# Nanobody substitutions at a Victivallales tail terminator

A helical tryptophan marks the site examined on the target, the tail terminator from Victivallales. The structures and outcomes reported here all come from comparing computed models of the complex, and none is measured.

Target sequence: MSAVAIERVLTQWTAEVLGRTVDTDICRGGIPAGKKNFVSVMLGGEIPDSRIGPRTWNLQILGRFVSRDDALEMLDRLAGAVPFYDLETGGVRIVSLVPRGGGEPYPAGGNGALGWNASANFEVSALLTNPDR

Starting nanobody (VHH) sequence: DVQLVESGGGVVQPGGSLRLSCVASGYSLSDFIVGWYRQAPGKEREKVAHILPSGMKGYADSAKGRFTISRDESKNTVYLQMNSLRPEDTAAYYCRAENLRRRLDYWGQGTLVTVSS

Modelled complex:
């Protein structure tokens, strides 16, 4: 349950960094079938940590585009985003957002002739400030 | 069209503080990504901080814990509060406003910050 709130905040963050609109050309949980020029934000499994404090997750931002240049632009924008995120919003406090590097664009289905994928990965450390629900 | 004007630069001693202002005219900054960048002599321009339309903020490692970006929508102004200044913070500081959907990208003229004894 708590991961949903973090994923929503990070989806809005991603949308603003990329100039996109949630539920139009960026969403949570995967790119709809057949969509291009679309971005998905997925919070992966929690990273086990024996230390007390903020919990950590993997984050993947995946885009599918018609052109390779658009895929590179997404990676460029995300790489240029600063890693620190100290704003509390929506019952979530993002403690850190650290890039783990971006992948190079790679061909999407149809041997790449039909589109280009790219993904960027982050480690997210966060606290829930609204523990109910 | 949009004019961005920075102010607040000056000469301060190490450990001092300055508040930079970036005032926009012609457009509301509420839909823009607004950033502060700096360029020291002989170096490339680097991003220092930004504020997103929602109010989410980001900082370069060199600025974290010392600088705070904020926005006052009623004055159409974005601030950079710089505390605990060091000689390596000496640079020209520039405000940038981007709206990616409208393909707008504006820069101010810059304001000088000098940190020296």
């Amino acid at each position: 349950m708590s991961a949903v709130a973090i994923e929503r905040v990070l989806t809005q963050w991603t949308a603003e960094v990329l100039g996109r609109t949630v539920d139009t050309d960026i969403c949570r949980g995967g790119i709809p079938a057949g969509k291009k020029n679309f971005v998905s934000v997925m919070l992966g499994g929690e990273i086990p940590d024996s230390r007390i404090g903020p919990r950590t997750w993997n984050l993947q931002i995946l885009g599918r585009f018609v052109s390779r240049d658009d895929a590179l632009e997404m990676l460029d924008r995300l790489a240029g985003a600063v890693p620190f995120y100290d704003l509390e919003t929506g019952g979530v406090r993002i403690v850190s957002l650290v890039p783990r590097g971006g992948g190079e664009p790679y061909p999407a289905g149809g041997n790449g002739a039909l589109g280009w994928n790219a993904s960027a990965n982050f480690e997210v450390s966060a606290l829930l400030t609204n523990p109910d629900r | 069209d949009v004019q961005l004007v920075e102010s607040g630069g000056g000469v301060v001693q190490p450990g001092g503080s300055l508040r930079l202002s970036c005032v926009a005219s012609g457009y509301s900054l509420s839909d823009f990504i607004v950033g502060w960048y700096r360029q020291a002599p002989g170096k490339e321009r680097e991003k220092v901080a930004h504020i997103l339309p929602s109010g989410m903020k980001g900082y370069a490692d060199s600025a974290k814990g010392r600088f705070t970006i904020s926005r006052d929508e009623s004055k159409n102004t974005v601030y950079l509060q710089m505390n605990s200044l060091r000689p390596e913070d000496t640079a020209a500081y520039y405000c940038r406003a981007e709206n990616l959907r409208r393909r707008l990208d504006y820069w101010g003229q810059g304001t000088l910050v000098t940190v020296s004894s």

Numbering is sequential along each chain and follows no antibody scheme. Each candidate is built from and compared with the reference, the best design so far. Residues belong to the binder unless identified as the target's.

1. The first candidate substitutes D to S at position 31 in CDR1, where the aspartate has no persistent contact with the target. The variant is predicted to bind about as well as the reference, which stays unchanged. Serine also makes no lasting contact, probably because the position lies outside the interface.

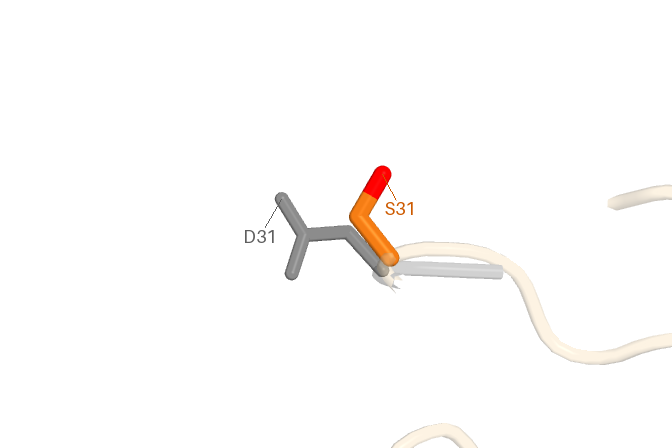
D to S at position 31, with no target residue near enough to draw; close-ups show old side chains in gray, new ones in orange and target residues in blue. Dashes in these pictures mark polar contacts in a single prediction; the text goes by what most predictions agree on, which may be fewer bonds.

2. L to V at position 100 shortens a CDR3 side chain that rests against target L18, G19 and R77. The binder's modelled hold on the target is stronger, and this candidate becomes the reference. Valine keeps all three contacts, while R101 gains a hydrogen bond to the backbone of target G19. The substitution may help by letting the neighboring arginine settle against that loop.

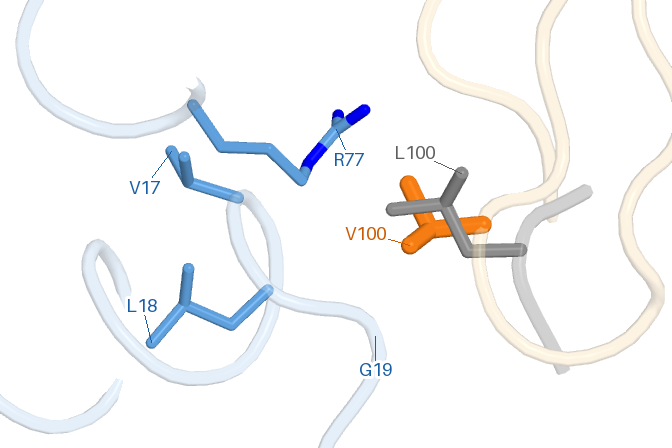
L to V at position 100, with target V17, L18, G19 and R77.

3. This candidate combines I to V at position 33, L to W at position 52 and Y to F at position 59. In CDR2, L52 lies against target E16 and Y59 grazes target P83, F84 and Y85; in CDR1, I33 brushes target E16, V17 and R77. If tested, the combination is expected to come out behind the reference, and it is dropped. W52 contacts target W13 and E16, while V33 and F59 only skim target E16 and D86, respectively. Tryptophan may be too bulky, but the three effects cannot be separated.

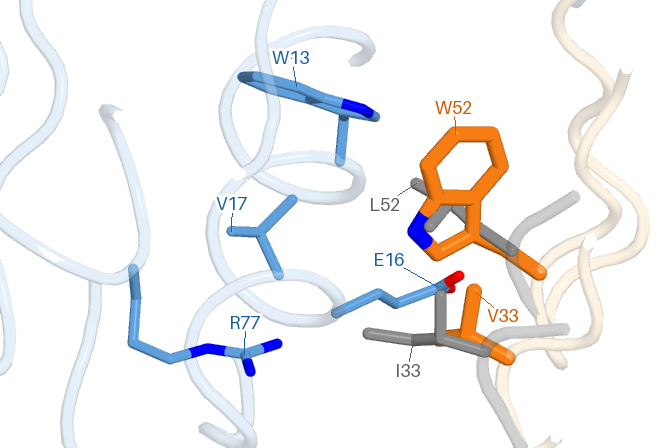
L to W at position 52 and I to V at position 33, with target W13, E16, V17 and R77.

4. L to Y at position 52 alone replaces the leucine lying against target E16. The variant is predicted to bind less avidly than the reference, so leucine stays. Tyrosine leans on target W13 and V17 instead of E16, an exchange that appears unfavorable in this setting.

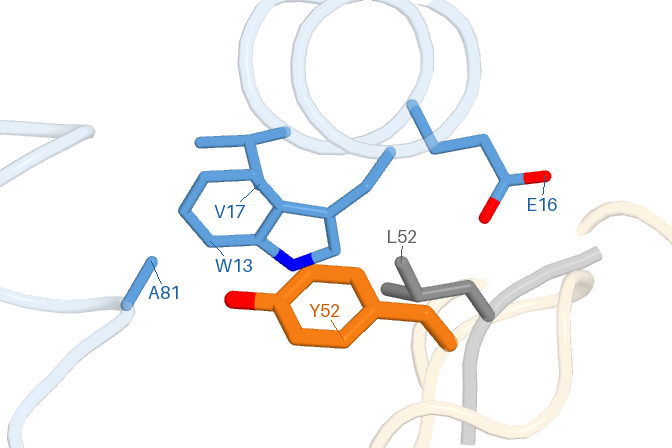
L to Y at position 52, with target W13, E16, V17 and A81.

5. Three substitutions come together: G to V at position 58, V to M at position 100 and R to L at position 102. G58 in CDR2 grazes target Y85, V100 contacts target L18, G19 and R77, and R102 has no regular partner. The predicted hold is stronger, and all three are carried forward. V58 sits against target F84 and L87, M100 contacts target R77, and L102 remains unengaged. Elsewhere, K47 hydrogen-bonds to the backbone of target V82, Y59 pairs backbone to backbone with target Y85, and D61 rests on that tyrosine. Valine plausibly anchors CDR2 along the target's strand, although no substitution is isolated.

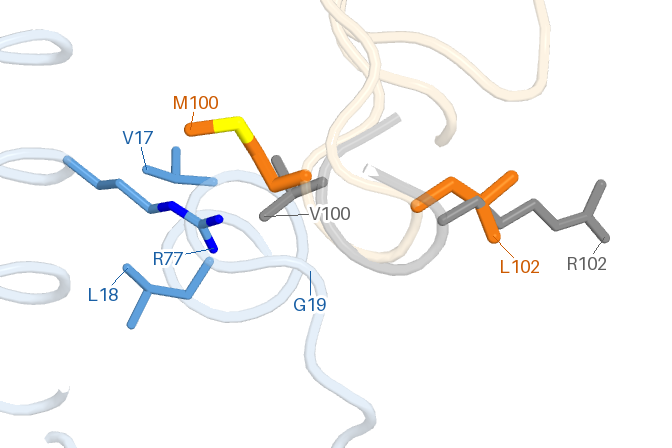
V to M at position 100 and R to L at position 102, with target V17, L18, G19 and R77.

6. V to N at position 58 puts an amide where valine meets target F84 and L87. In a test, this candidate is expected to fall far behind the reference, and valine stays. No reliable bound arrangement emerges. Since the earlier glycine allows a complex, the likely problem includes burying a polar group against nonpolar side chains as well as lost packing.

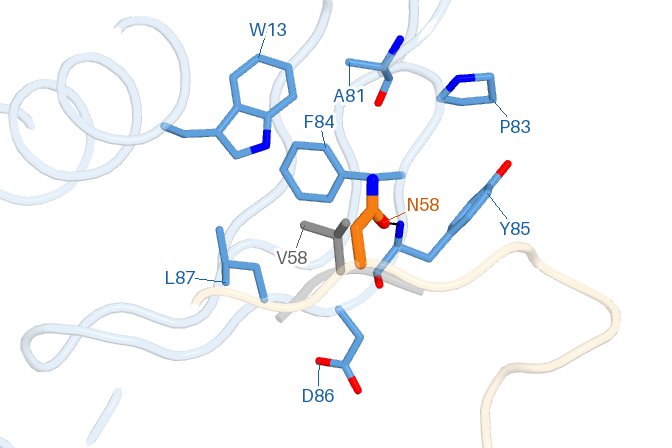
V to N at position 58, with target W13, F84, Y85 and L87 among the residues shown.

7. L to Y at position 52 is tried on the current reference, where leucine touches both target W13 and E16. The variant is predicted to bind more avidly and becomes the reference. Tyrosine hydrogen-bonds to target W13 and lies against W13, E16 and V17, although the binder's P53 loses its packing with target E16. The contrast with candidate 4 suggests that the substitutions of candidate 5 reposition CDR2 so that the ring now fits.

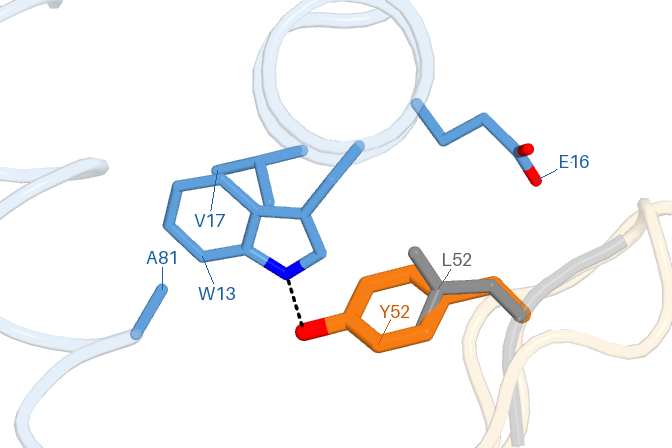
L to Y at position 52 in the later background, with target W13, E16, V17 and A81.

8. This candidate carries Y to L at position 52, E to F at position 98 and R to I at position 101. Y52 engages target W13, E16 and V17, E98 forms a salt bridge with target R77, and R101 hydrogen-bonds to target T21 and the backbone of target G19 and R20. The computed hold is much weaker, and the set is discarded. The binder cannot be placed with confidence. Leucine at position 52 is tolerated in candidate 5, so losing one or both charged CDR3 residues probably contributes.

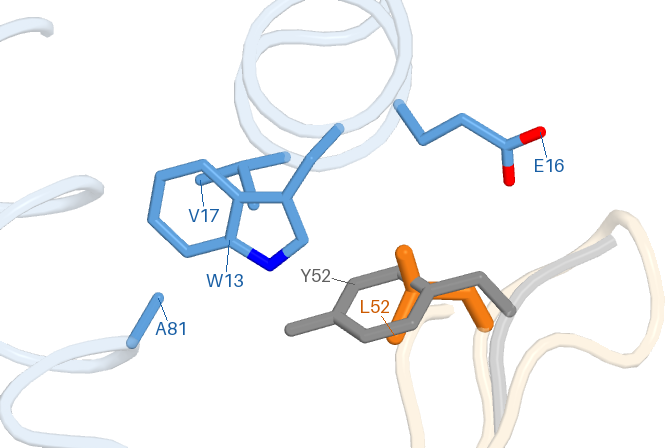
Y to L at position 52, with target W13, E16, V17 and A81.

9. The substitutions are I to T at position 33, P to I at position 53 and S to Y at position 54. I33 and P53 make only glancing contacts around target E16, whereas S54 hydrogen-bonds to it through both backbone and side chain. If tested, the candidate is expected to trail the reference by a wide margin, and it is not kept. Its placement is uncertain. Disrupting the serine's bonds is a plausible cause, but the other changes may share responsibility.

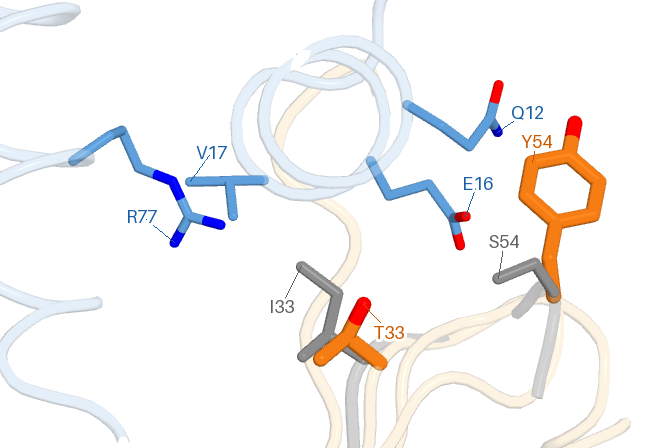
S to Y at position 54 and I to T at position 33, overlaid on the reference pose with target Q12, E16, V17 and R77.

10. S to T at position 54 adds a methyl group to the CDR2 serine that bonds twice to target E16. The variant is predicted to bind less avidly, so serine stays. Threonine touches target E16 and keeps the side-chain hydrogen bond but loses the backbone one. Its branching may hold the loop away from the carboxylate.

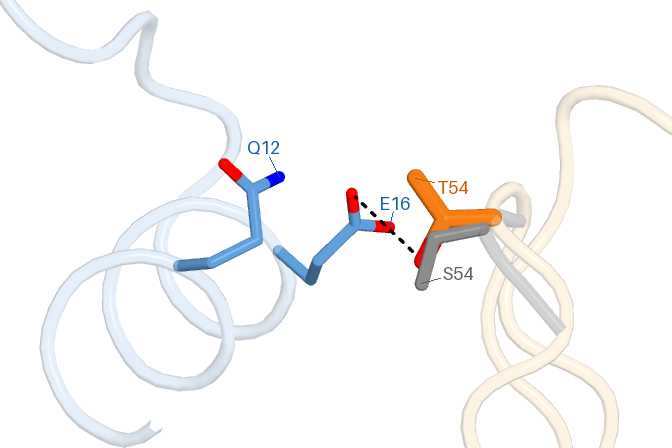
S to T at position 54, with target Q12 and E16.

11. S to I at position 54 replaces the same partner of target E16 with a branched hydrocarbon. The modelled hold is far weaker, and the reference stands. No dependable complex is predicted. Isoleucine shares threonine's branching but is larger and has no hydroxyl, which probably explains the greater penalty beside a charged group.

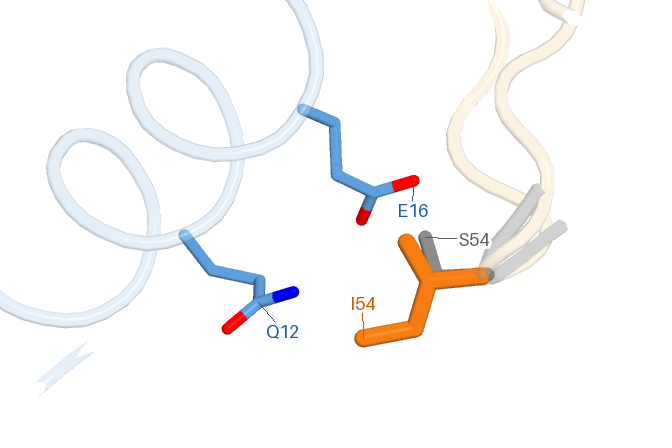
S to I at position 54, overlaid on the reference pose with target Q12 and E16.

12. Y to W at position 52 enlarges the ring that contacts target W13, E16 and V17. On testing, this candidate is expected to finish far behind the reference, and it is rejected. Its binding geometry is unresolved. The indole lacks the hydroxyl that presumably bonds to target W13, and may crowd the helix.

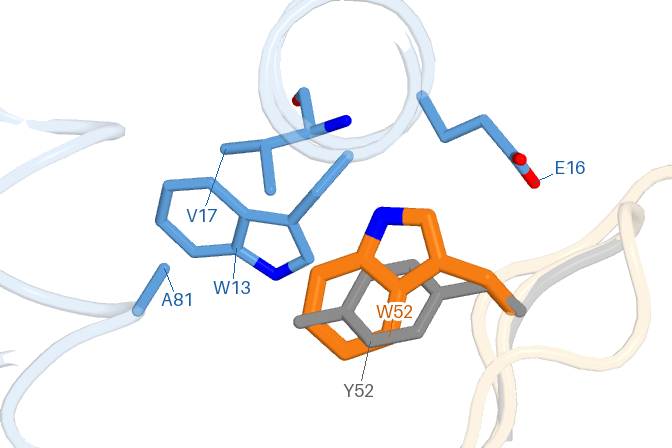
Y to W at position 52, overlaid on the reference pose with target W13, E16, V17 and A81.

13. Y to D at position 52 exchanges that same ring beside target W13 for a short acid. The variant is predicted to bind far less avidly, so tyrosine stays. No convincing pose is found. Aspartate offers little nonpolar surface and probably repels target E16.

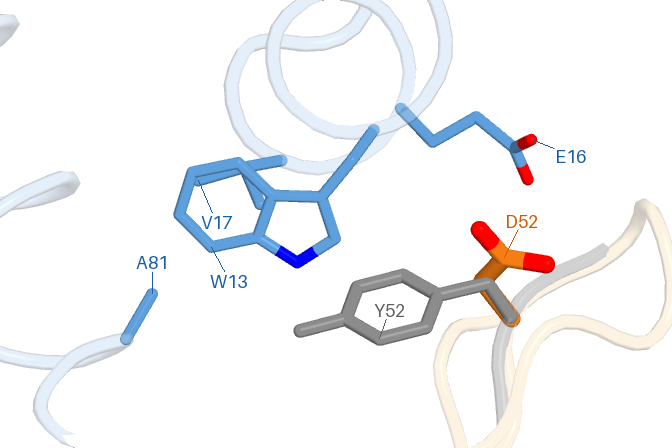
Y to D at position 52, overlaid on the reference pose with target W13, E16, V17 and A81.

14. This candidate joins P to G at position 53, S to A at position 54 and V to R at position 58. P53 skims target E16, S54 bonds to it, and V58 contacts target F84 and L87. The predicted hold is much weaker, and none of the three is retained. The complex is poorly defined. A looser loop, a missing hydroxyl and a charge on a nonpolar patch could each contribute.

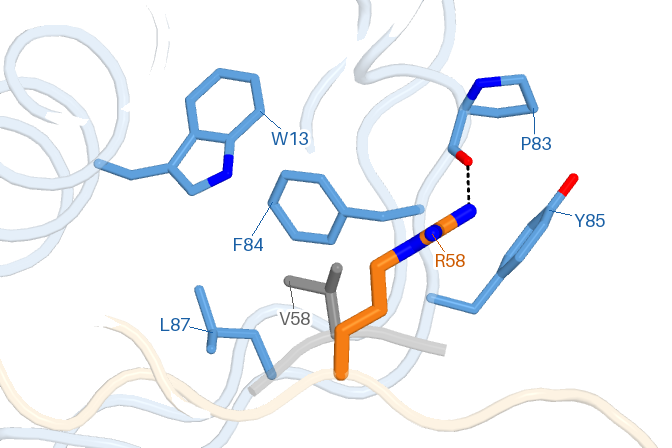
V to R at position 58, with target W13, P83, F84, Y85 and L87.

15. R to M at position 101 replaces the arginine that hydrogen-bonds to the target loop at G19, R20 and T21. If tested, the candidate is expected to come out behind the reference, so arginine stays. Methionine retains only packing against target G19. It has much of arginine's reach but no side-chain hydrogen-bond donors, which likely accounts for the loss.

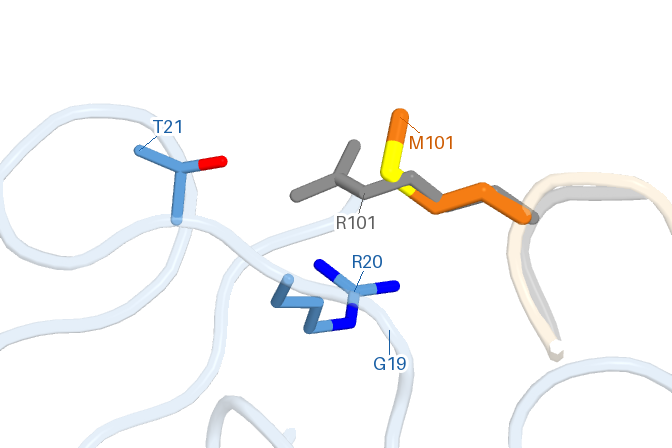
R to M at position 101, with target G19, R20 and T21.

16. K to A at position 57 trims a CDR2 lysine that lightly touches target D86 and L87. The variant is predicted to bind far less avidly than the reference, which is retained. It has no trustworthy pose. The lysine's marginal contacts do not explain so large an effect, though attraction to target D86 may play a part.

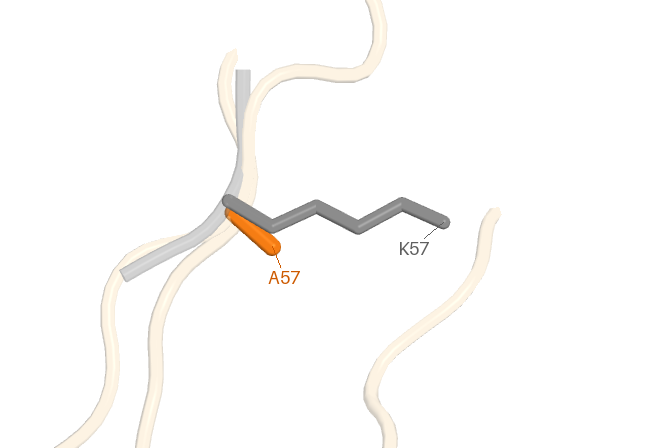
K to A at position 57, overlaid on the reference pose, with no target residue near enough to draw.

The best design is candidate 7, predicted to bind far better than the starting nanobody. It carries L to Y at position 52, G to V at position 58, L to M at position 100 and R to L at position 102.

Final sequence: DVQLVESGGGVVQPGGSLRLSCVASGYSLSDFIVGWYRQAPGKEREKVAHIYPSGMKVYADSAKGRFTISRDESKNTVYLQMNSLRPEDTAAYYCRAENMRLRLDYWGQGTLVTVSS

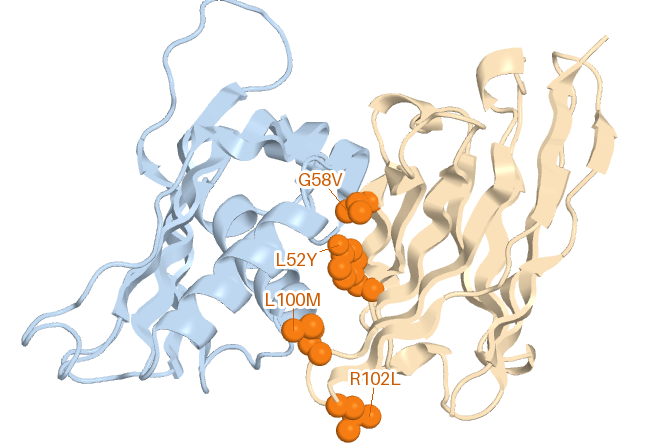
The final complex, with the target in pale blue, the binder in pale orange and side chains that differ from the start as orange spheres.

The predictions favor a CDR2 that spans the target's helix and strand. Position 54 is best served by serine, small enough to bond twice to target E16. Position 58 suits a compact nonpolar residue such as valine against target F84 and L87, beside the backbone pairing of Y59 with target Y85. Tyrosine is preferred at position 52, facing target W13, but only in the background containing V58, M100 and L102. K57 is worth keeping, although its role is unclear.

In CDR3, the models favor arginine at position 101 to donate hydrogen bonds to the target loop. The final interface also pairs E98 with target R77 and R103 with target E73, though neither salt bridge is tested alone. Position 100 accommodates nonpolar side chains near target L18 and R77. The predictions argue against branched or bulky residues at position 54, tryptophan or aspartate at position 52, polar groups at position 58 and nonpolar replacements at position 101.